Researcher: The target is an SNase-like nuclease protein from Alphaproteobacteria: MPAPVASLFAGGEGAAERDALSARFALCHSGGGRNCVVDGDTFWFADDKYRIADIDTPETHPARCAEEAALGDAATERLRTWLNAGAFSLESAGRDTDRYGRNLRIVTRGGTSVGSVLVDEGLARPWEGRRRPWC

The starting nanobody, numbered sequentially like the target, is: QVQLAESGGGLVQPGGSLRLSCSASGGRFIVLAMGWYRQAPGKQRELVASISLGRSTYTNYADSVKGRFTISRDNVEKRVYLEMNNLKPEDTAVYYCNAFVALKHYWGQGTQVTVSS

Computed backbone of the complex, before any changes:
Amino acid sequence: MPAPVASLFAGGEGAAERDALSARFALCHSGGGRNCVVDGDTFWFADDKYRIADIDTPETHPARCAEEAALGDAATERLRTWLNAGAFSLESAGRDTDRYGRNLRIVTRGGTSVGSVLVDEGLARPWEGRRRPWC
Amino acid sequence: QVQLAESGGGLVQPGGSLRLSCSASGGRFIVLAMGWYRQAPGKQRELVASISLGRSTYTNYADSVKGRFTISRDNVEKRVYLEMNNLKPEDTAVYYCNAFVALKHYWGQGTQVTVSS
């Protein structure tokens, strides 16, 4: 049955179900499939790669020092558990993709970004327009 | 704010051994890594060894101590150890415990290690 004109409801896009995205996220380097976390600011969801636009976290492979390794591991696991804890939203970060082709998004639940959660827990830096060394 | 308590320094003859200990307490954030730096008179502070406190263990050693020094951790006690073997006069320095917490490095007061006959 085709969608009638009545299916165009007032406030549709503004009233669209927030926090409607979910998946079971694994770690990518442990056979993660279509939905997996690469590191504390990068993940795959439904075959697309996402960069969390409001933060920076260390690369996990390879780490150059113990500090980078520990921070990267902690941020990676925290992102995985946060994503698995419930449905979330992917919000625009202004620019749609970065120079590596990753989708740039602010990732939220209940209006709170996961980026802010990681920063508040001491596991990420706010994004400053460039990466800075961790060592 | 995290507090670091160091112990184990002292005077030892060349070829001897010492064990340094450092514990971290206080603060509201997880200690992500700990380590030891040293500073000899007239020299810059340098890394001796560091260890991650997360699920996976990463260690780094200065080339000058590889094979002689071993860093280890006790995550339950929030403590790290530096086992120093085959000590040489050039290991003489003030040794500082370091902790990496919430993107900042915190330092102990330092403990003197002197290797002399």
């Amino acid at each position: 049955m085709p969608a009638p004109v009545a299916s165009l409801f007032a406030g549709g896009e503004g009233a669209a179900e927030r926090d409607a995205l979910s998946a079971r996220f694994a770690l990518c380097h442990s056979g993660g499939g279509r939905n997996c976390v690469v590191d504390g600011d990068t993940f795959w969801f439904a075959d697309d790669k996402y960069r969390i636009a409001d933060i920076d976290t260390p690369e996990t492979h390879p780490a150059r020092c113990a500090e980078e390794a520990a921070l990267g591991d902690a941020a990676t696991e925290r992102l995985r558990t946060w994503l698995n804890a419930g449905a979330f939203s992917l919000e625009s970060a202004g620019r749609d993709t970065d120079r590596y082709g990753r989708n740039l998004r602010i990732v939220t639940r209940g209006g709170t970004s996961v980026g802010s959660v990681l920063v508040d827990e001491g596991l990420a830096r706010p994004w400053e327009g460039r990466r800075r060394p961790w060592c | 704010q995290v507090q670091l308590a160091e112990s184990g320094g002292g005077l030892v003859q060349p070829g001897g051994s010492l064990r340094l200990s450092c514990s971290a307490s206080g603060g509201r954030f997880i200690v992500l890594a700990m380590g030891w730096y040293r500073q000899a008179p007239g020299k810059q502070r340098e890394l001796v060894a560091s260890i991650s406190l997360g699920r996976s263990t990463y260690t780094n050693y200065a080339d000058s101590v590889k094979g002689r020094f071993t860093i280890s951790r006790d995550n339950v006690e929030k403590r790290v150890y530096l086992e120093m073997n085959n000590l040489k006069p050039e290991d003489t320095a003030v040794y500082y415990c370091n902790a990496f917490v919430a993107l900042k490095h915190y330092w102990g007061q330092g403990t003197q290690v002197t290797v002399s006959s």

Modeller: All structures and binding effects here are predictions, not measurements, and may be mistaken.

Researcher: Does p.Phe29His make this nanobody a weaker binder?

Modeller: No, it is predicted to be a stronger one. In CDR1, Phe29 rests against target Glu121. Histidine keeps that contact and adds a hydrogen bond to the backbone of target Asp120, which a phenyl ring cannot make. That probably explains the gain, and this mutant becomes the reference.

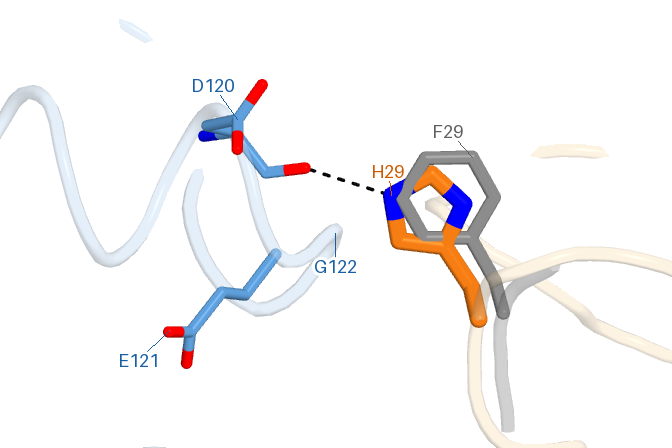
The p.Phe29His edit, with the old side chain gray, the new one orange, and target Asp120, Glu121 and Gly122 blue. Only one of the repeated predictions is pictured each time, with dashes for its possible hydrogen bonds; the discussion ignores those that don't recur across predictions.

Researcher: How does p.Ser56Gly/p.Leu103Thr change binding?

Modeller: It erodes predicted binding, so the reference stays. In CDR2, glycine loses serine's faint contact with target Asp73. In CDR3, threonine still meets target Arg125 and Trp134 but no longer reaches Leu71. Either edit could be responsible.

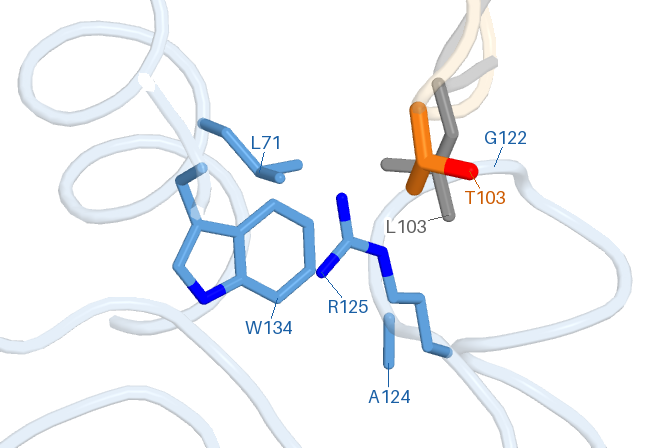
The p.Leu103Thr edit beside target Leu71, Arg125 and Trp134.

Researcher: What does p.Tyr58Val do to binding?

Modeller: Nothing notable; modelled binding holds about steady. Tyr58, in CDR2, lies against target Cys65, Ala66 and Ala69. Valine keeps the two helical alanines, which seems sufficient here. The reference retains tyrosine.

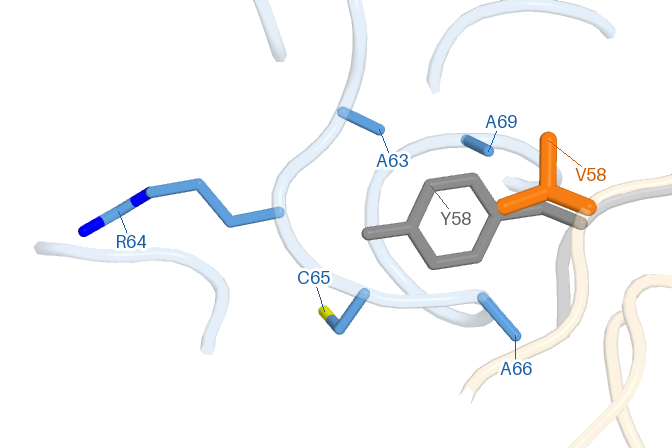
The p.Tyr58Val edit beside target Cys65, Ala66 and Ala69.

Researcher: Relative to the reference, would p.Tyr58Leu be expected to raise or lower binding?

Modeller: Lower it, most likely. Leucine keeps tyrosine's partners and adds target Ala63, while binder Ser56 gains a hydrogen bond to target Asp73. These contacts don't explain the decline, and the edit is dropped.

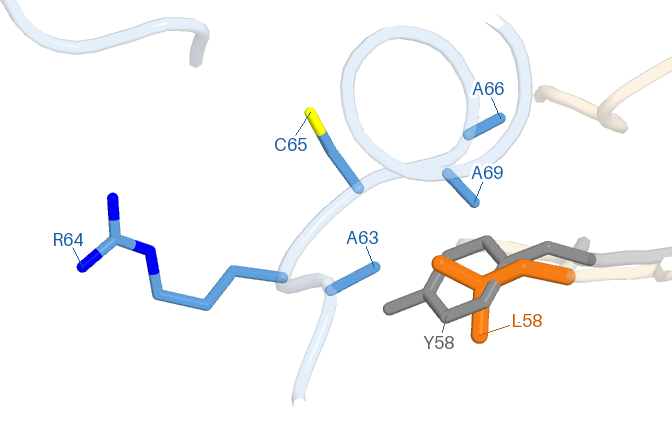
The p.Tyr58Leu edit beside target Ala63, Cys65, Ala66 and Ala69.

Researcher: Does p.Ser56Asn weaken binding?

Modeller: No, the prediction is stronger binding. Ser56 only grazes target Asp73, whereas the longer asparagine hydrogen bonds to it, an amide being a good partner for a carboxylate. Binder Tyr58 now also leans on that aspartate and hydrogen bonds to it. This mutant is the new reference.

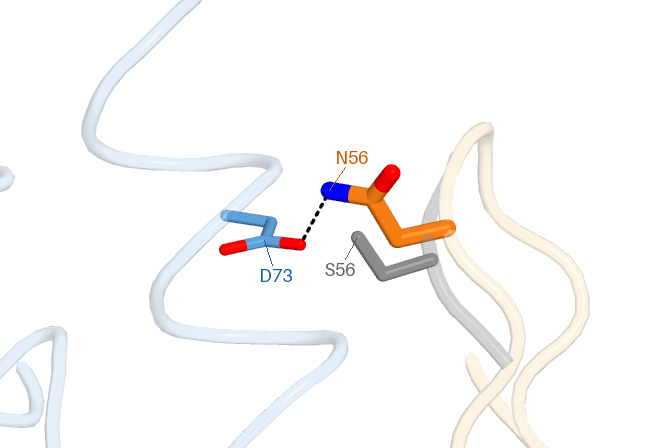
The p.Ser56Asn edit beside target Asp73.

Researcher: Briefly, how does p.Ser50Ile/p.Thr57Ile change binding?

Modeller: It boosts computed binding, and both CDR2 edits join the reference. Ser50 hardly reaches target Ala66 and Glu67, while the larger isoleucine settles against Glu67. Position 57 has no lasting target contact before or after. Binder Asn60, in the framework, gains contact with target Cys65 and a hydrogen bond to the Ala66 backbone, though binder Ala33 and Phe100 lose target Glu67 and Leu71, respectively. This mutant alone cannot divide the credit.

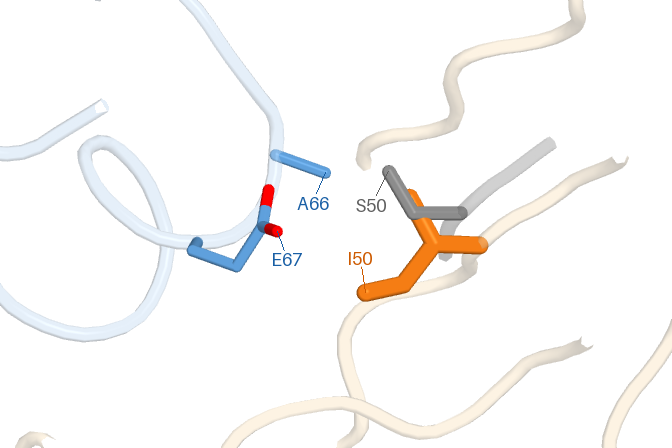
The p.Ser50Ile edit beside target Ala66 and Glu67.

Researcher: What does p.Ile50Ser do, with Ile57 left in place?

Modeller: It weakens predicted binding. Serine gives up the close fit against target Glu67, and binder Asn60 loses its hydrogen bond, although binder Ala33 and Phe100 recover their earlier contacts. This isolates Ile50 as a contributor, perhaps partly through positioning Asn60, and it stays.

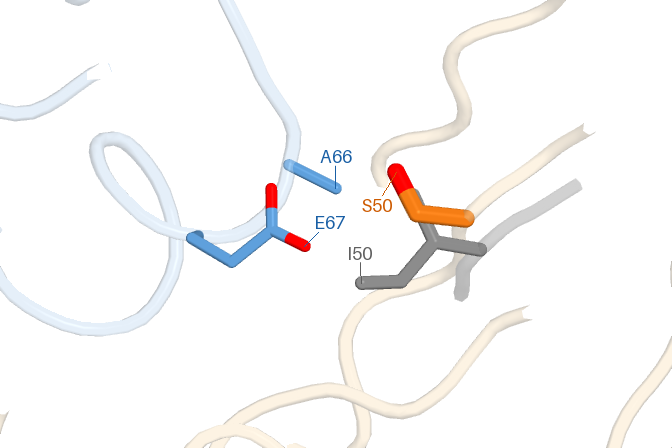
The p.Ile50Ser edit beside target Ala66 and Glu67.

Researcher: Would you expect p.Tyr58Pro to raise or lower binding?

Modeller: Lower it sharply, according to the prediction. Tyrosine covers target Ala66, Ala69 and Asp73, but proline makes no stable contact. Binder Asn60 also disengages, and binder Leu32 loses target Ala70. New contacts from binder Ile50 and His105 don't compensate. Proline's constrained backbone may disturb CDR2 as well.

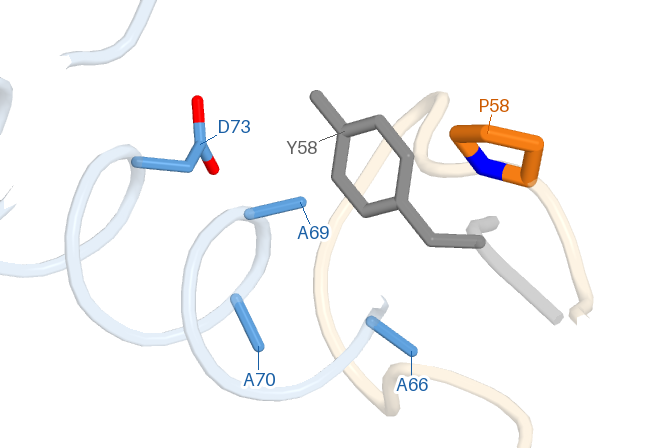
The p.Tyr58Pro edit beside target Ala66, Ala69 and Asp73.

Researcher: Does p.Tyr58Asp/p.Ala102Leu make the reference a weaker binder?

Modeller: Yes, it is modelled as far weaker. Aspartate keeps target Ala66 and Ala69 but replaces the hydrogen bond to Asp73 with a nearby like charge. In CDR3, Ala102 skims target Gly122, and leucine merely skims Asp120 through Gly122, while binder His29 loses both its contacts. Repulsion is plausible, but neither edit can be singled out.

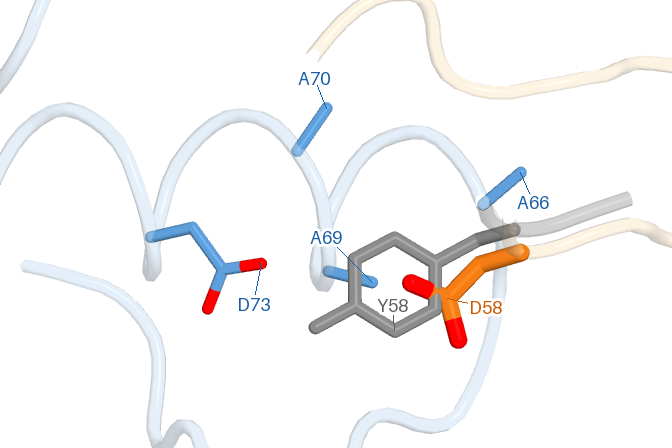
The p.Tyr58Asp edit beside target Ala66, Ala69 and Asp73.

Researcher: How does p.Tyr58Leu change binding in the present reference?

Modeller: It greatly erodes predicted binding. Leucine holds target Ala66 and Ala69 and adds Cys65, but abandons Asp73. The penalty exceeds the earlier one, probably because tyrosine now has a hydrogen bond to lose. An edit's cost can depend on its neighbours.

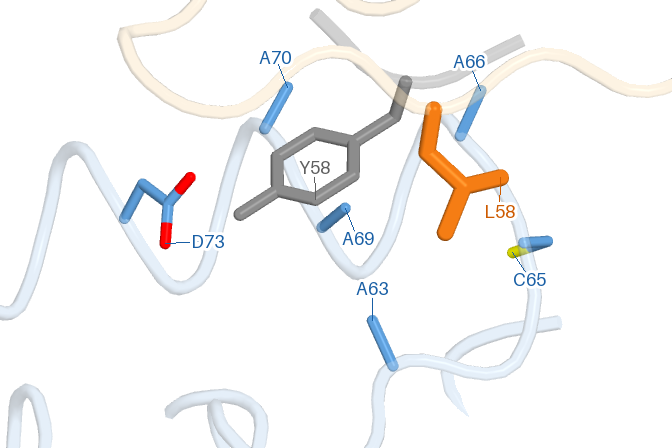
The p.Tyr58Leu edit beside target Cys65, Ala66, Ala69 and Asp73.

Researcher: What does p.Leu103Tyr do to binding?

Modeller: It weakens computed binding. Tyrosine keeps target Arg125 and Trp134 but trades Leu71 for Ala124. Binder Phe100 picks up target Leu71, while binder Leu32 loses target Leu123. Leucine stays, seemingly a better fit between the target's helix and loops than a bulky ring.

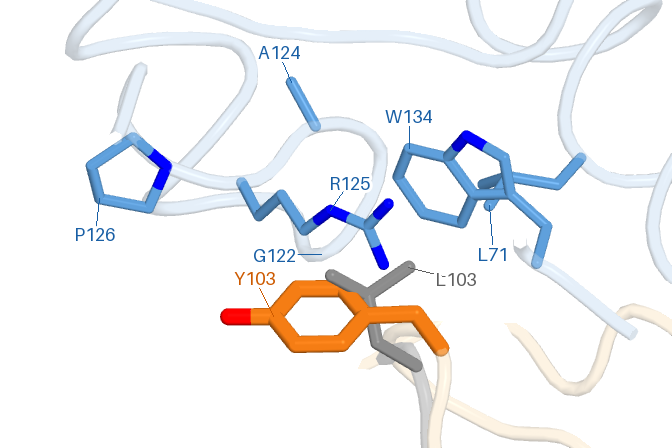
The p.Leu103Tyr edit beside target Leu71, Ala124, Arg125 and Trp134.

Researcher: Should p.Thr59Val raise or lower binding against the reference?

Modeller: Neither; binding is expected to stay about level. Both side chains at this CDR2 position only brush target Ala66, so exchanging a hydroxyl for a methyl probably matters little. Threonine is retained.

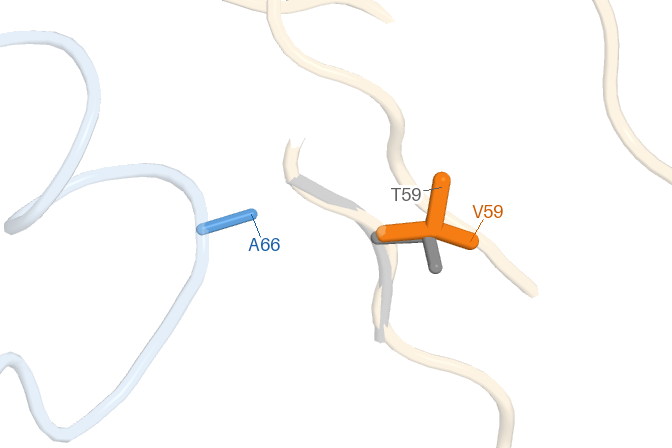
The p.Thr59Val edit beside target Ala66.

Researcher: Does p.Leu103Ser give a weaker binder?

Modeller: Yes, weaker in the prediction. Leucine nestles against target Leu71, Arg125 and Trp134, which the small, polar serine scarcely reaches. Binder Leu32 again loses target Leu123, and added contacts from binder His29 and Phe100 don't make up the difference. Threonine, tyrosine and serine all loosen this position's contact with target Leu71, suggesting that it matters.

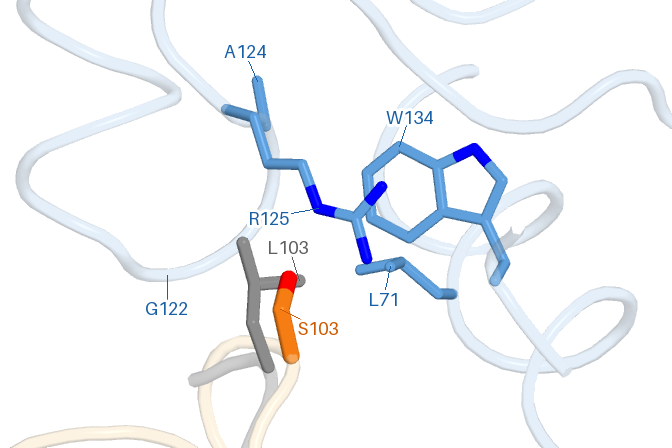
The p.Leu103Ser edit beside target Leu71, Arg125 and Trp134.

Researcher: How does p.Tyr58Arg change binding?

Modeller: It erodes modelled binding. Arginine keeps target Ala66 and Ala69 but, despite its opposite charge, loses the contact and hydrogen bond with Asp73. Binder Ser52 gains target Ala70, while binder Leu32 loses target Leu123. Complementary charge apparently cannot replace tyrosine's geometry.

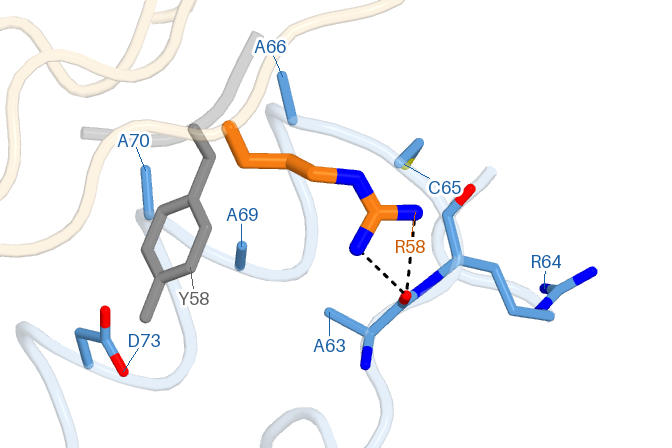
The p.Tyr58Arg edit beside target Ala66, Ala69 and Asp73.

Researcher: What does p.Ser52Asn do to binding?

Modeller: It weakens predicted binding severely. Ser52, in CDR2, lightly touches target Ala66 and Ala70. Asparagine presses against both, but binder Asn56 and Tyr58 lose their hydrogen bonds to target Asp73. The extra bulk may shift CDR2 against the helix.

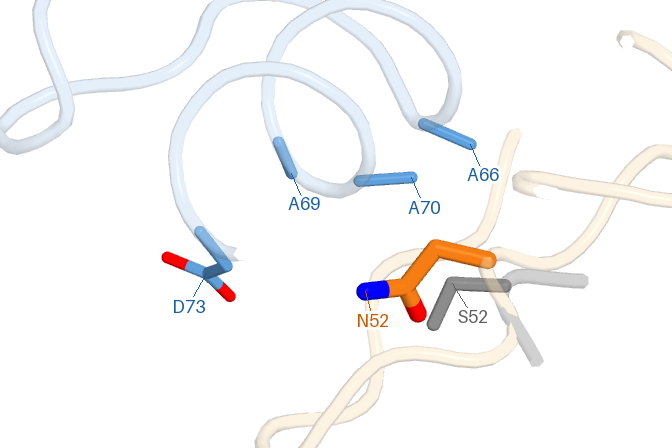
The p.Ser52Asn edit beside target Ala66, Ala70 and Asp73.

Researcher: Would p.His29Gly/p.Ile50Ser be expected to raise or lower binding?

Modeller: Lower it, most likely by a large margin. Glycine loses histidine's contacts with target Asp120 and Glu121, serine barely reaches target Glu67, and binder Asn60 lets go of target Cys65 and Ala66. The predicted drop exceeds that of p.Ile50Ser alone, suggesting that His29 contributes too.

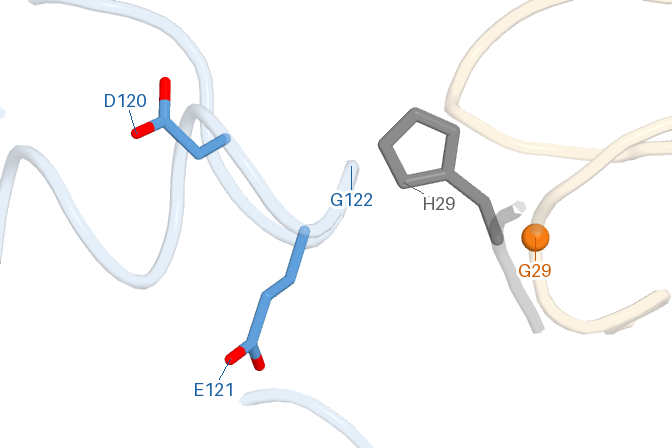
The p.His29Gly edit beside target Asp120, Glu121 and Gly122.

Researcher: Which design comes out best overall?

Modeller: The reference carrying p.Phe29His/p.Ser50Ile/p.Ser56Asn/p.Thr57Ile, which is predicted to bind far better than the start, with a confidently modelled interface: QVQLAESGGGLVQPGGSLRLSCSASGGRHIVLAMGWYRQAPGKQRELVAIISLGRNIYTNYADSVKGRFTISRDNVEKRVYLEMNNLKPEDTAVYYCNAFVALKHYWGQGTQVTVSS

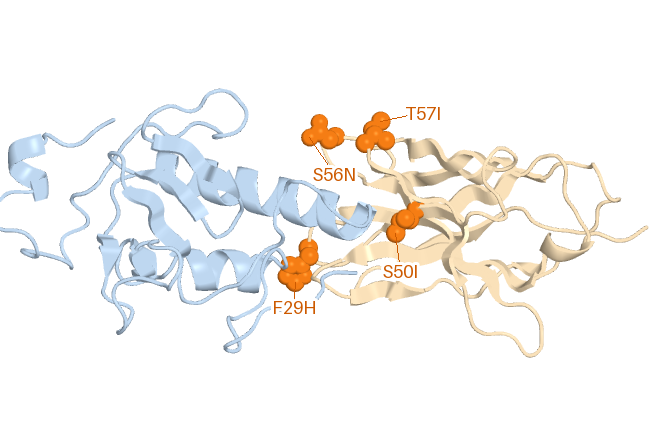
The whole final complex, with the target pale blue, the binder pale orange and the changed side chains as orange spheres.

Researcher: What does this target want from a binder?

Modeller: The predictions favor nonpolar contact along the target's alanine-rich helix, secured by hydrogen bonds. Binder Asn56 and Tyr58 both bond to target Asp73, with the tyrosine also covering Ala66 and Ala69. Binder Ile50, Phe100 and His105 lie against target Glu67, while binder His29 and Asn60 offer polar groups to the target backbone at Asp120 and Ala66. Binder Leu32 and Leu103 supply aliphatic contact around target Leu71, with the latter also reaching target Arg125 and Trp134.

They disfavor enlarging binder Ser52 to asparagine, shrinking Ile50 to serine, or making Leu103 either small and polar or a bulky tyrosine. Once binder Tyr58 engages target Asp73, they also argue against replacing it with proline, leucine, arginine or, probably, an acidic side chain.